Target, nucleotide modification associated domain-containing protein: MMSWIGKEYRNINFEESPINEFEQAVKEVCNELADMIIRKNRDYGDSFRKVYEEYGDLSLIIRLMDKLERLKNLQNKENLVKDESKEDTIRDMAGYAILTLALKKVTG

Starting nanobody, numbered sequentially along the chain: QVQLQESGGGLEQPGGSLRLSCATSGVTFGFHMIGWYRQAPGKQRELVATFIGSYFTLYADFVEGRFTISRDNAKNTVYLQMNGLRPEDTAVYYCHALRLNDRDDGAEGYWGQGTQVTVSS

Modelled complex:
């Protein structure tokens, strides 16, 4: 990392421009998803990986279709039982997609 | 305890037809995948046709429109209608079901005992 040695400058610290609320929210959601995925993988071992090894991309398709069905049902009815909220369903879908990409990256 | 029981296999002529049945018991809801695989002597077990949830069916390319998967939810039974049979369709046909586990992202697969389909050359 270069610094401004000859003029007593430090490594360039750009003043943080105000980060708009949307960009900050995207970063926060991505970090939350990463934490969720890593914790679940540590808690339950490689269960998803084992299923993916047996069924390939079909395992992802089945997971996403199950969650999409749940999301559709939540759109049509009030969720009085609270089995799973719309936000939790969306989070699970994003989690499975990211997990699959991560598996492909480390095995590929 | 989930049990899958196939029936309807047998000997047929080329071009003939068979209808396989798979009766399910134990847990009748929550299968994320239910359908048919086959295994010919000396070959690996391969997917033939399956339901995925309530909305989607998947057929292997080799089916070429000759087989049709269907279900009767009131009877907890899945069928494979096999038309235009060929000698290369000779195999043991297995009913297969898969249930996903949301908590640990695992899955449980279930297999029937198999029913023999033989197509004479």
């Amino acid at each position: 990392m270069m610094s401004w040695i000859g003029k007593e400058y430090r490594n360039i610290n750009f003043e943080e421009s105000p980060i708009n609320e949307f960009e900050q929210a995207v970063k926060e959601v991505c970090n939350e998803l990463a934490d969720m995925i890593i914790r679940k993988n540590r808690d339950y071992g490689d269960s998803f990986r084992k299923v993916y090894e047996e069924y390939g991309d079909l395992s992802l398709i089945i997971r996403l279709m199950d969650k999409l069905e749940r999301l559709k049902n939540l759109q049509n009815k009030e969720n009085l039982v609270k089995d799973e909220s719309k936000e939790d369903t969306i989070r699970d879908m994003a989690g499975y997609a990211i997990l699959t990409l991560a598996l492909k990256k480390v095995t590929g | 305890q989930v049990q899958l029981q196939e029936s309807g296999g047998g000997l047929e002529q080329p071009g003939g037809s068979l209808r396989l049945s798979c009766a399910t018991s134990g847990v009748t809801f929550g299968f994320h995948m239910i359908g048919w695989y086959r295994q010919a002597p000396g070959k690996q077990r391969e997917l033939v046709a399956t339901f995925i949830g309530s909305y989607f069916t998947l057929y292997a390319d080799f089916v070429e429109g000759r087989f049709t998967i269907s279900r009767d939810n009131a009877k907890n039974t899945v069928y494979l209608q096999m038309n235009g049979l060929r000698p290369e369709d000779t195999a043991v046909y297995y009913c297969h079901a898969l249930r996903l586990n949301d908590r640990d992202d695992g899955a449980e697969g279930y297999w029937g005992q198999g029913t023999q389909v033989t197509v004479s050359s």

All structures and outcomes below are computational predictions, and none has been confirmed by experiment.

## Candidate 1: M33F + G106L

M33F + G106L ranked worse than the starting nanobody, the first parent sequence. In CDR1, M33 had rested against target L58 and I62, whereas phenylalanine met target Y55, S59 and I62. In CDR3, leucine reached target Y44 but lacked the backbone hydrogen bond from G106 to target R63. Target Y55 also switched its hydrogen bond from binder H96 to binder Y37.

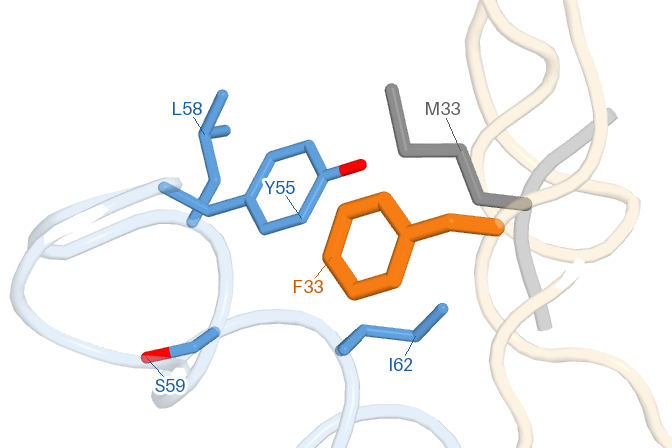
M33F is shown with target Y55, L58, S59 and I62, with the old side chain gray, the new one orange and target residues blue. Dashes in these pictures mark polar contacts in a single prediction; some don't hold up in repeat predictions, and the text doesn't count them.

## Candidate 2: I52L + G106N

Predicted binding was reduced by I52L + G106N. CDR2 residue I52 had packed against the nonpolar target residues I62 and M65. Leucine preserves that chemistry with different branching, while asparagine adds bulk where glycine had none. The complex could not be modelled reliably, leaving the cause open.

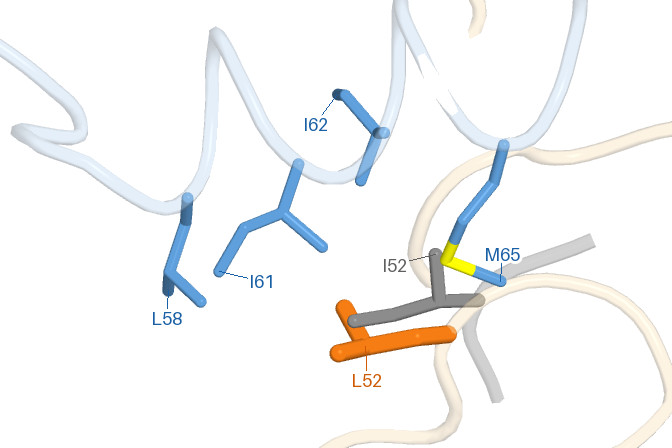
I52L is shown with target L58, I61, I62 and M65.

## Candidate 3: F56Y

F56Y left predicted binding essentially unchanged, and the parent sequence was kept. Either ring at this CDR2 position lay against target M65, so the added hydroxyl appeared to offer little.

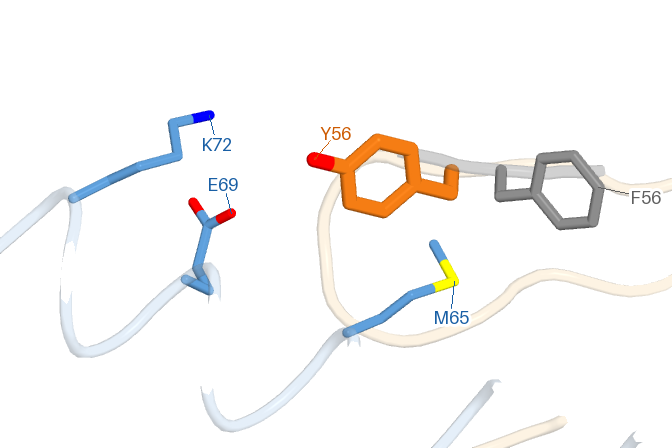
F56Y is shown with target M65, E69 and K72.

## Candidate 4: L100S

L100S ranked worse. The CDR3 leucine had packed against target I62 and R63, which serine only grazed. Binder M33 also lost its contact with target L58, I52 with target I62, and D102 with target K40. The leucine's nonpolar bulk therefore probably helped seat the surrounding loops.

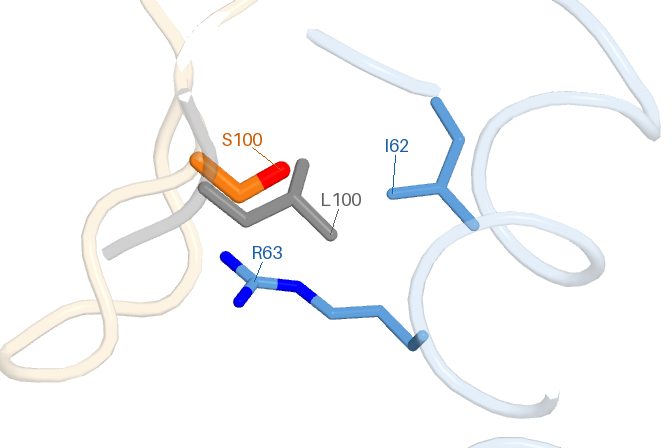
L100S is shown with target I62 and R63.

## Candidate 5: H96G + D102P

With H96G + D102P, predicted binding fell. In CDR3, H96 had packed against and hydrogen-bonded to target Y55, while D102 formed salt bridges with target R63 and K67. No dependable pose emerged, but glycine and proline cannot supply those side-chain interactions.

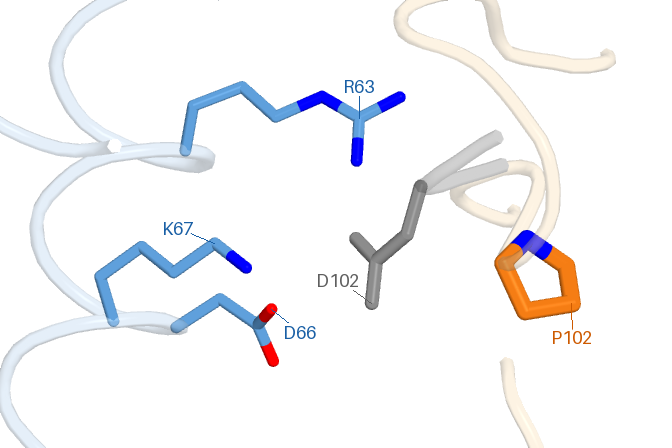
D102P is shown with target R63, D66 and K67.

## Candidate 6: L98G + D105V

L98G + D105V ranked below the parent sequence. Binder L98 had leaned on target Y55, and D105 had paired with the charge of target K40 and hydrogen-bonded to target Y96. Losing either the packing or the carboxylate could have mattered, although the new binding geometry was uncertain.

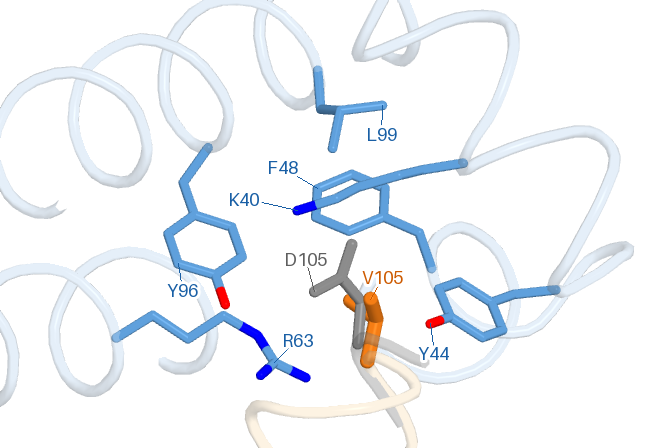
D105V is shown with target K40, Y44, F48, R63, Y96 and L99.

## Candidate 7: I52G + Y55V

The CDR2 pair I52G + Y55V reduced predicted binding. Glycine removed the side chain that had met target I62 and M65, and valine replaced the tyrosine that had hydrogen-bonded to target E69. The nanobody could not be placed with confidence, so these losses were only plausible causes.

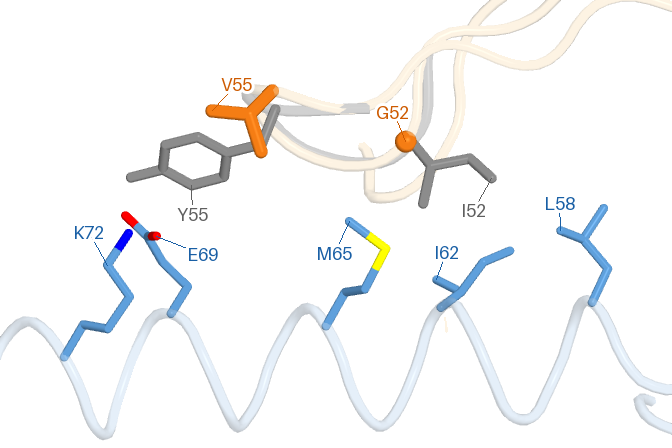
I52G + Y55V is overlaid on the parent's pose, with target L58, I62, M65, E69 and K72.

## Candidate 8: Y55E + L100S

Y55E + L100S ranked far worse. L100S had already been unfavorable alone, and glutamate added a negative charge where binder Y55 had touched target E69. Repulsion may have compounded the lost packing, but there was no reliable pose to confirm it.

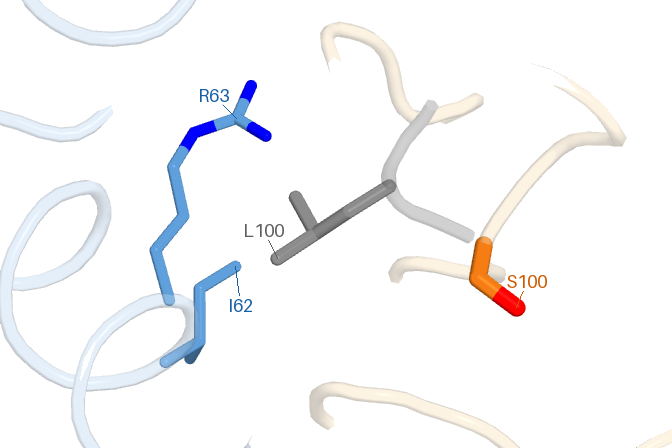
L100S is shown with target I62 and R63.

## Candidate 9: F56Y + G106Y

Predicted binding declined with F56Y + G106Y. Binder Y56 still met target M65, but Y106 merely brushed target S47 and lost the backbone bond to target R63. The salt bridges of binder D102 also disappeared. Because F56Y alone had been neutral, G106Y was the likelier cause.

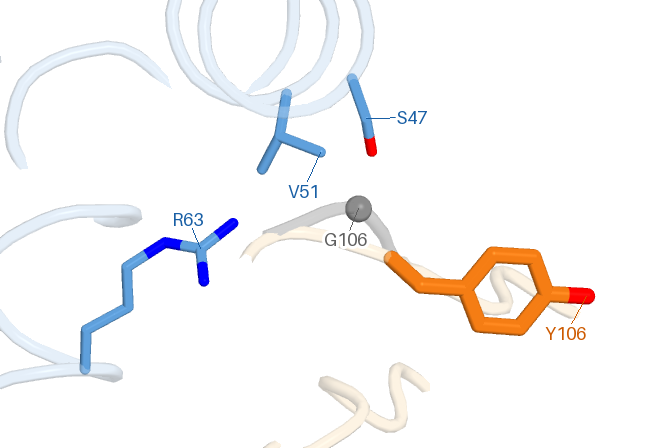
G106Y is shown with target S47, V51 and R63.

## Candidate 10: I52F + D105I

I52F + D105I greatly reduced predicted binding. Phenylalanine enlarged a side chain that had faced target I62 and M65, while isoleucine could not reproduce the polar bonds from D105 to target K40 and Y96. The pose was unresolved, and neither mutation could be singled out.

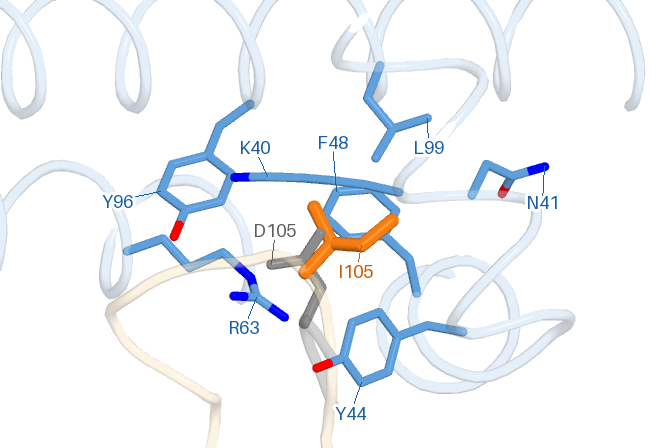
D105I is shown with target K40, N41, Y44, F48, R63, Y96 and L99.

## Candidate 11: L98A

On its own, L98A ranked far worse. Alanine is nonpolar but much shorter than the leucine that had reached target Y55. Although no trustworthy pose was obtained, the result suggested that bulk here supported that contact or the shape of CDR3.

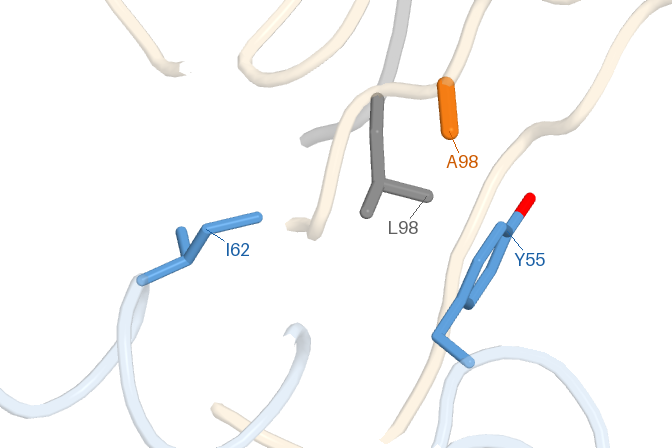
L98A is shown with target Y55 and I62.

## Candidate 12: D102Q + D105W

D102Q + D105W ranked better and became the parent sequence. Tryptophan retained packing against target K40, F48 and Y96 and the backbone bond to R63, while extending to target N41, Y44 and L99. Glutamine only skimmed target K67 and Y96. The aspartates' salt bridges were gone, as was the bond from binder G106 to target R63. A broad ring in this partly aromatic pocket may have outweighed those losses, though this candidate alone could not separate the mutations.

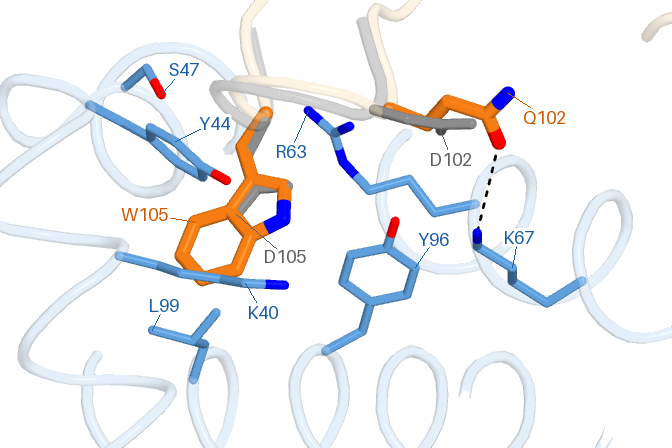
D102Q + D105W is shown with target K40, Y44, S47, R63, K67, Y96 and L99.

## Candidate 13: H96Y + D104E

Against the new parent sequence, H96Y + D104E ranked far worse. Binder Y96 kept a hydrogen bond to target Y55 but lost the histidine's packing. Binder E104, like the aspartate, touched target Y44 and made a backbone bond to S47. These modest changes did not explain so large a drop.

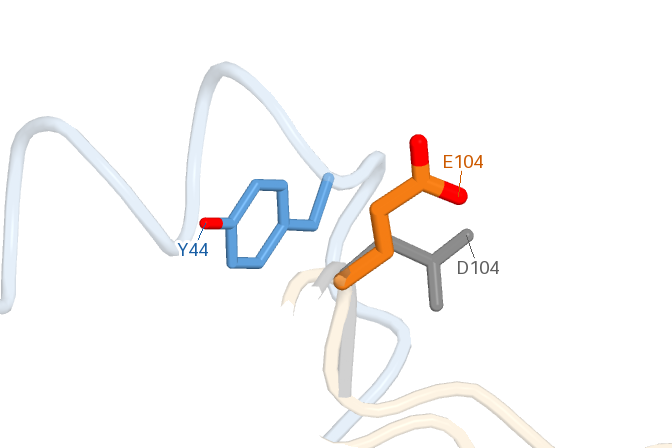
D104E is shown with target Y44.

## Candidate 14: H32Y + R103Y

Predicted binding was sharply reduced by H32Y + R103Y. CDR1 residue H32 had touched target I62 and hydrogen-bonded to D66, whereas tyrosine found no stable partner. Binder Y103 lost the backbone bond to target Y44 and only grazed K40. Neither ring appeared to replace the interactions removed.

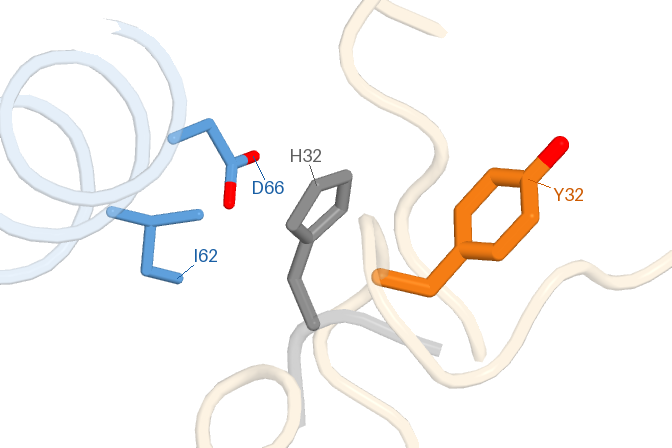
H32Y is shown with target I62 and D66.

## Candidate 15: G106I

G106I ranked worse. Glycine had lightly touched target S47, V51 and R63, and isoleucine made only faint contact with S47 and V51. The extra bulk bought no firm packing and may have restricted a backbone conformation suited to glycine.

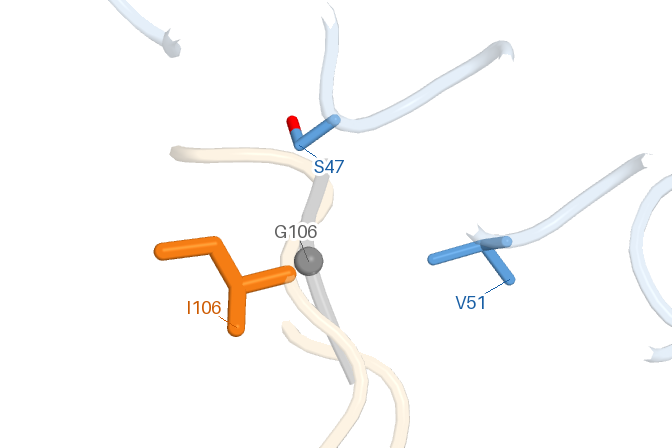
G106I is shown with target S47 and V51.

## Candidate 16: W105F

W105F lowered predicted binding. Phenylalanine stayed in the pocket and reached target I37, but lost target Y44, and its backbone bond moved from target R63 to S47. The smaller ring seemed unable to span the site as tryptophan had.

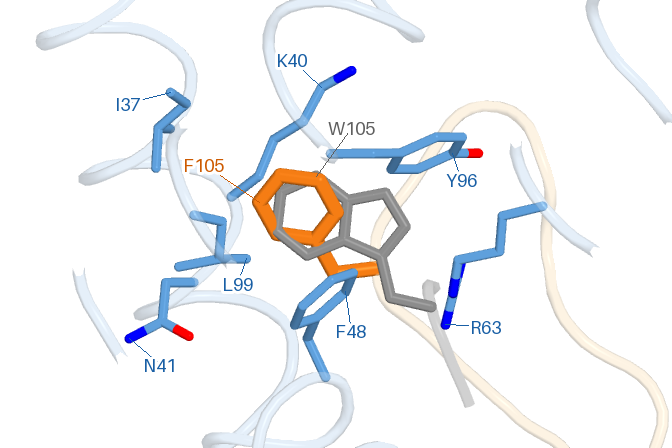
W105F is shown with target I37, K40, N41, F48, R63, Y96 and L99.

## Candidate 17: L100D + A107V

L100D + A107V ranked far below the parent sequence. Aspartate put a charge where leucine had packed against target S59, I62 and R63, and valine enlarged the CDR3 residue facing target V51. The pose was uncertain, but the outcome was consistent with the need for nonpolar bulk suggested by L100S.

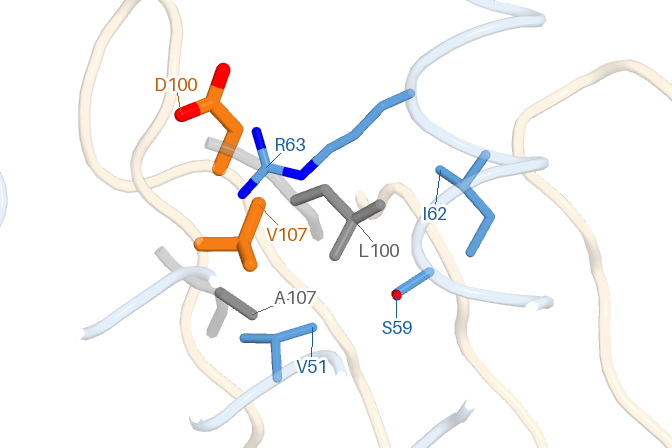
L100D + A107V is shown with target V51, S59, I62 and R63.

## Candidate 18: W105Y + G106N

W105Y + G106N strongly reduced predicted binding. Tyrosine retained packing against target K40, F48, Y96 and L99 but lost N41 and Y44, while asparagine gained a hydrogen bond to target S47. That bond apparently could not offset the smaller ring, the loss of glycine, or both.

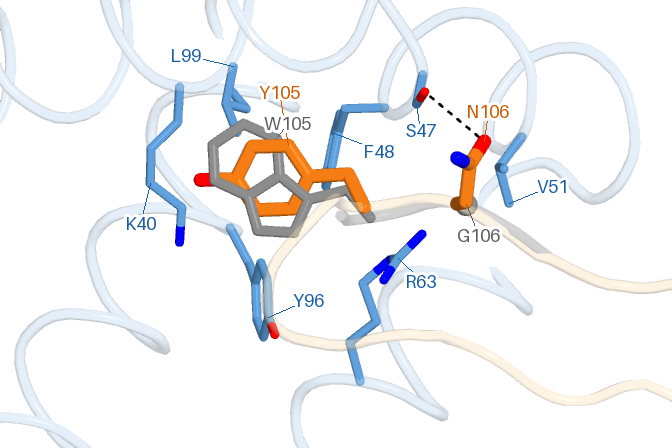
W105Y + G106N is shown with target K40, S47, F48, V51, R63, Y96 and L99.

## Candidate 19: Q102D

The reversion Q102D improved predicted binding and was carried forward. Where glutamine had made only glancing contact, aspartate formed a salt bridge with target K67 and a hydrogen bond to target Y96. Binder N101 also gained a backbone bond to target R63. These interactions probably outweighed the nearby like charge of target D92.

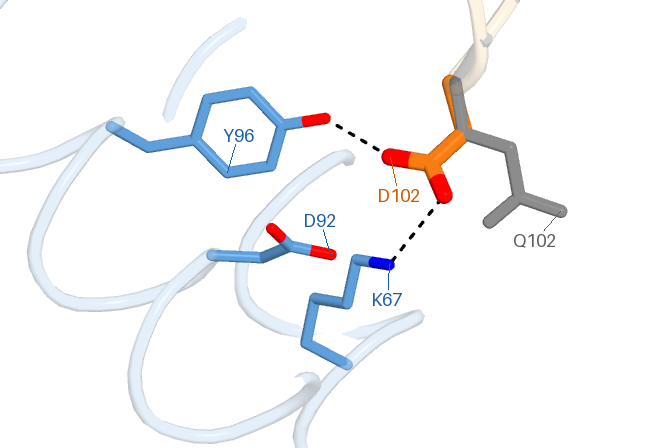
Q102D is shown with target K67, D92 and Y96.

## The resulting design

The best sequence overall was that of candidate 19: QVQLQESGGGLEQPGGSLRLSCATSGVTFGFHMIGWYRQAPGKQRELVATFIGSYFTLYADFVEGRFTISRDNAKNTVYLQMNGLRPEDTAVYYCHALRLNDRDWGAEGYWGQGTQVTVSS

It ranked far better than the starting nanobody, with moderate confidence in its predicted interface. Because D102 had been restored, D105W was the only remaining mutation and accounted for the net gain.

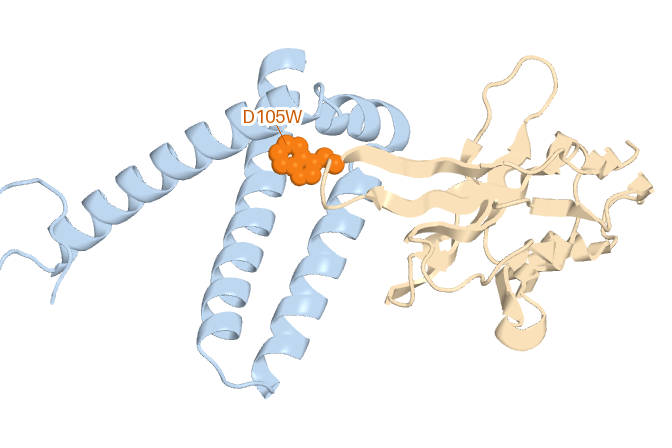
The final complex is shown with the target pale blue, the binder pale orange and the D105W side chain as orange spheres.

## What the predictions favored

The predictions favored an interface carried mainly by CDR3, with tryptophan at binder position 105 spanning target K40, N41, Y44, F48, Y96 and L99. Aspartate was preferred to glutamine at 102, beside target K67. Leucine suited position 98, against target Y55, and position 100, against target S59, I62 and R63. Glycine was preferred at 106, where every candidate with a replacement ranked lower, although only isoleucine was tested alone.

In the other loops, binder H32, M33 and I52 covered target I62, and position 56 accepted phenylalanine or tyrosine against target M65. Support for keeping binder H32, M33, I52, Y55 and H96 was less direct, since they were changed only in pairs. The clearest changes to avoid were shortening the leucines at 98 and 100, shrinking the ring at 105 and adding bulk at 106.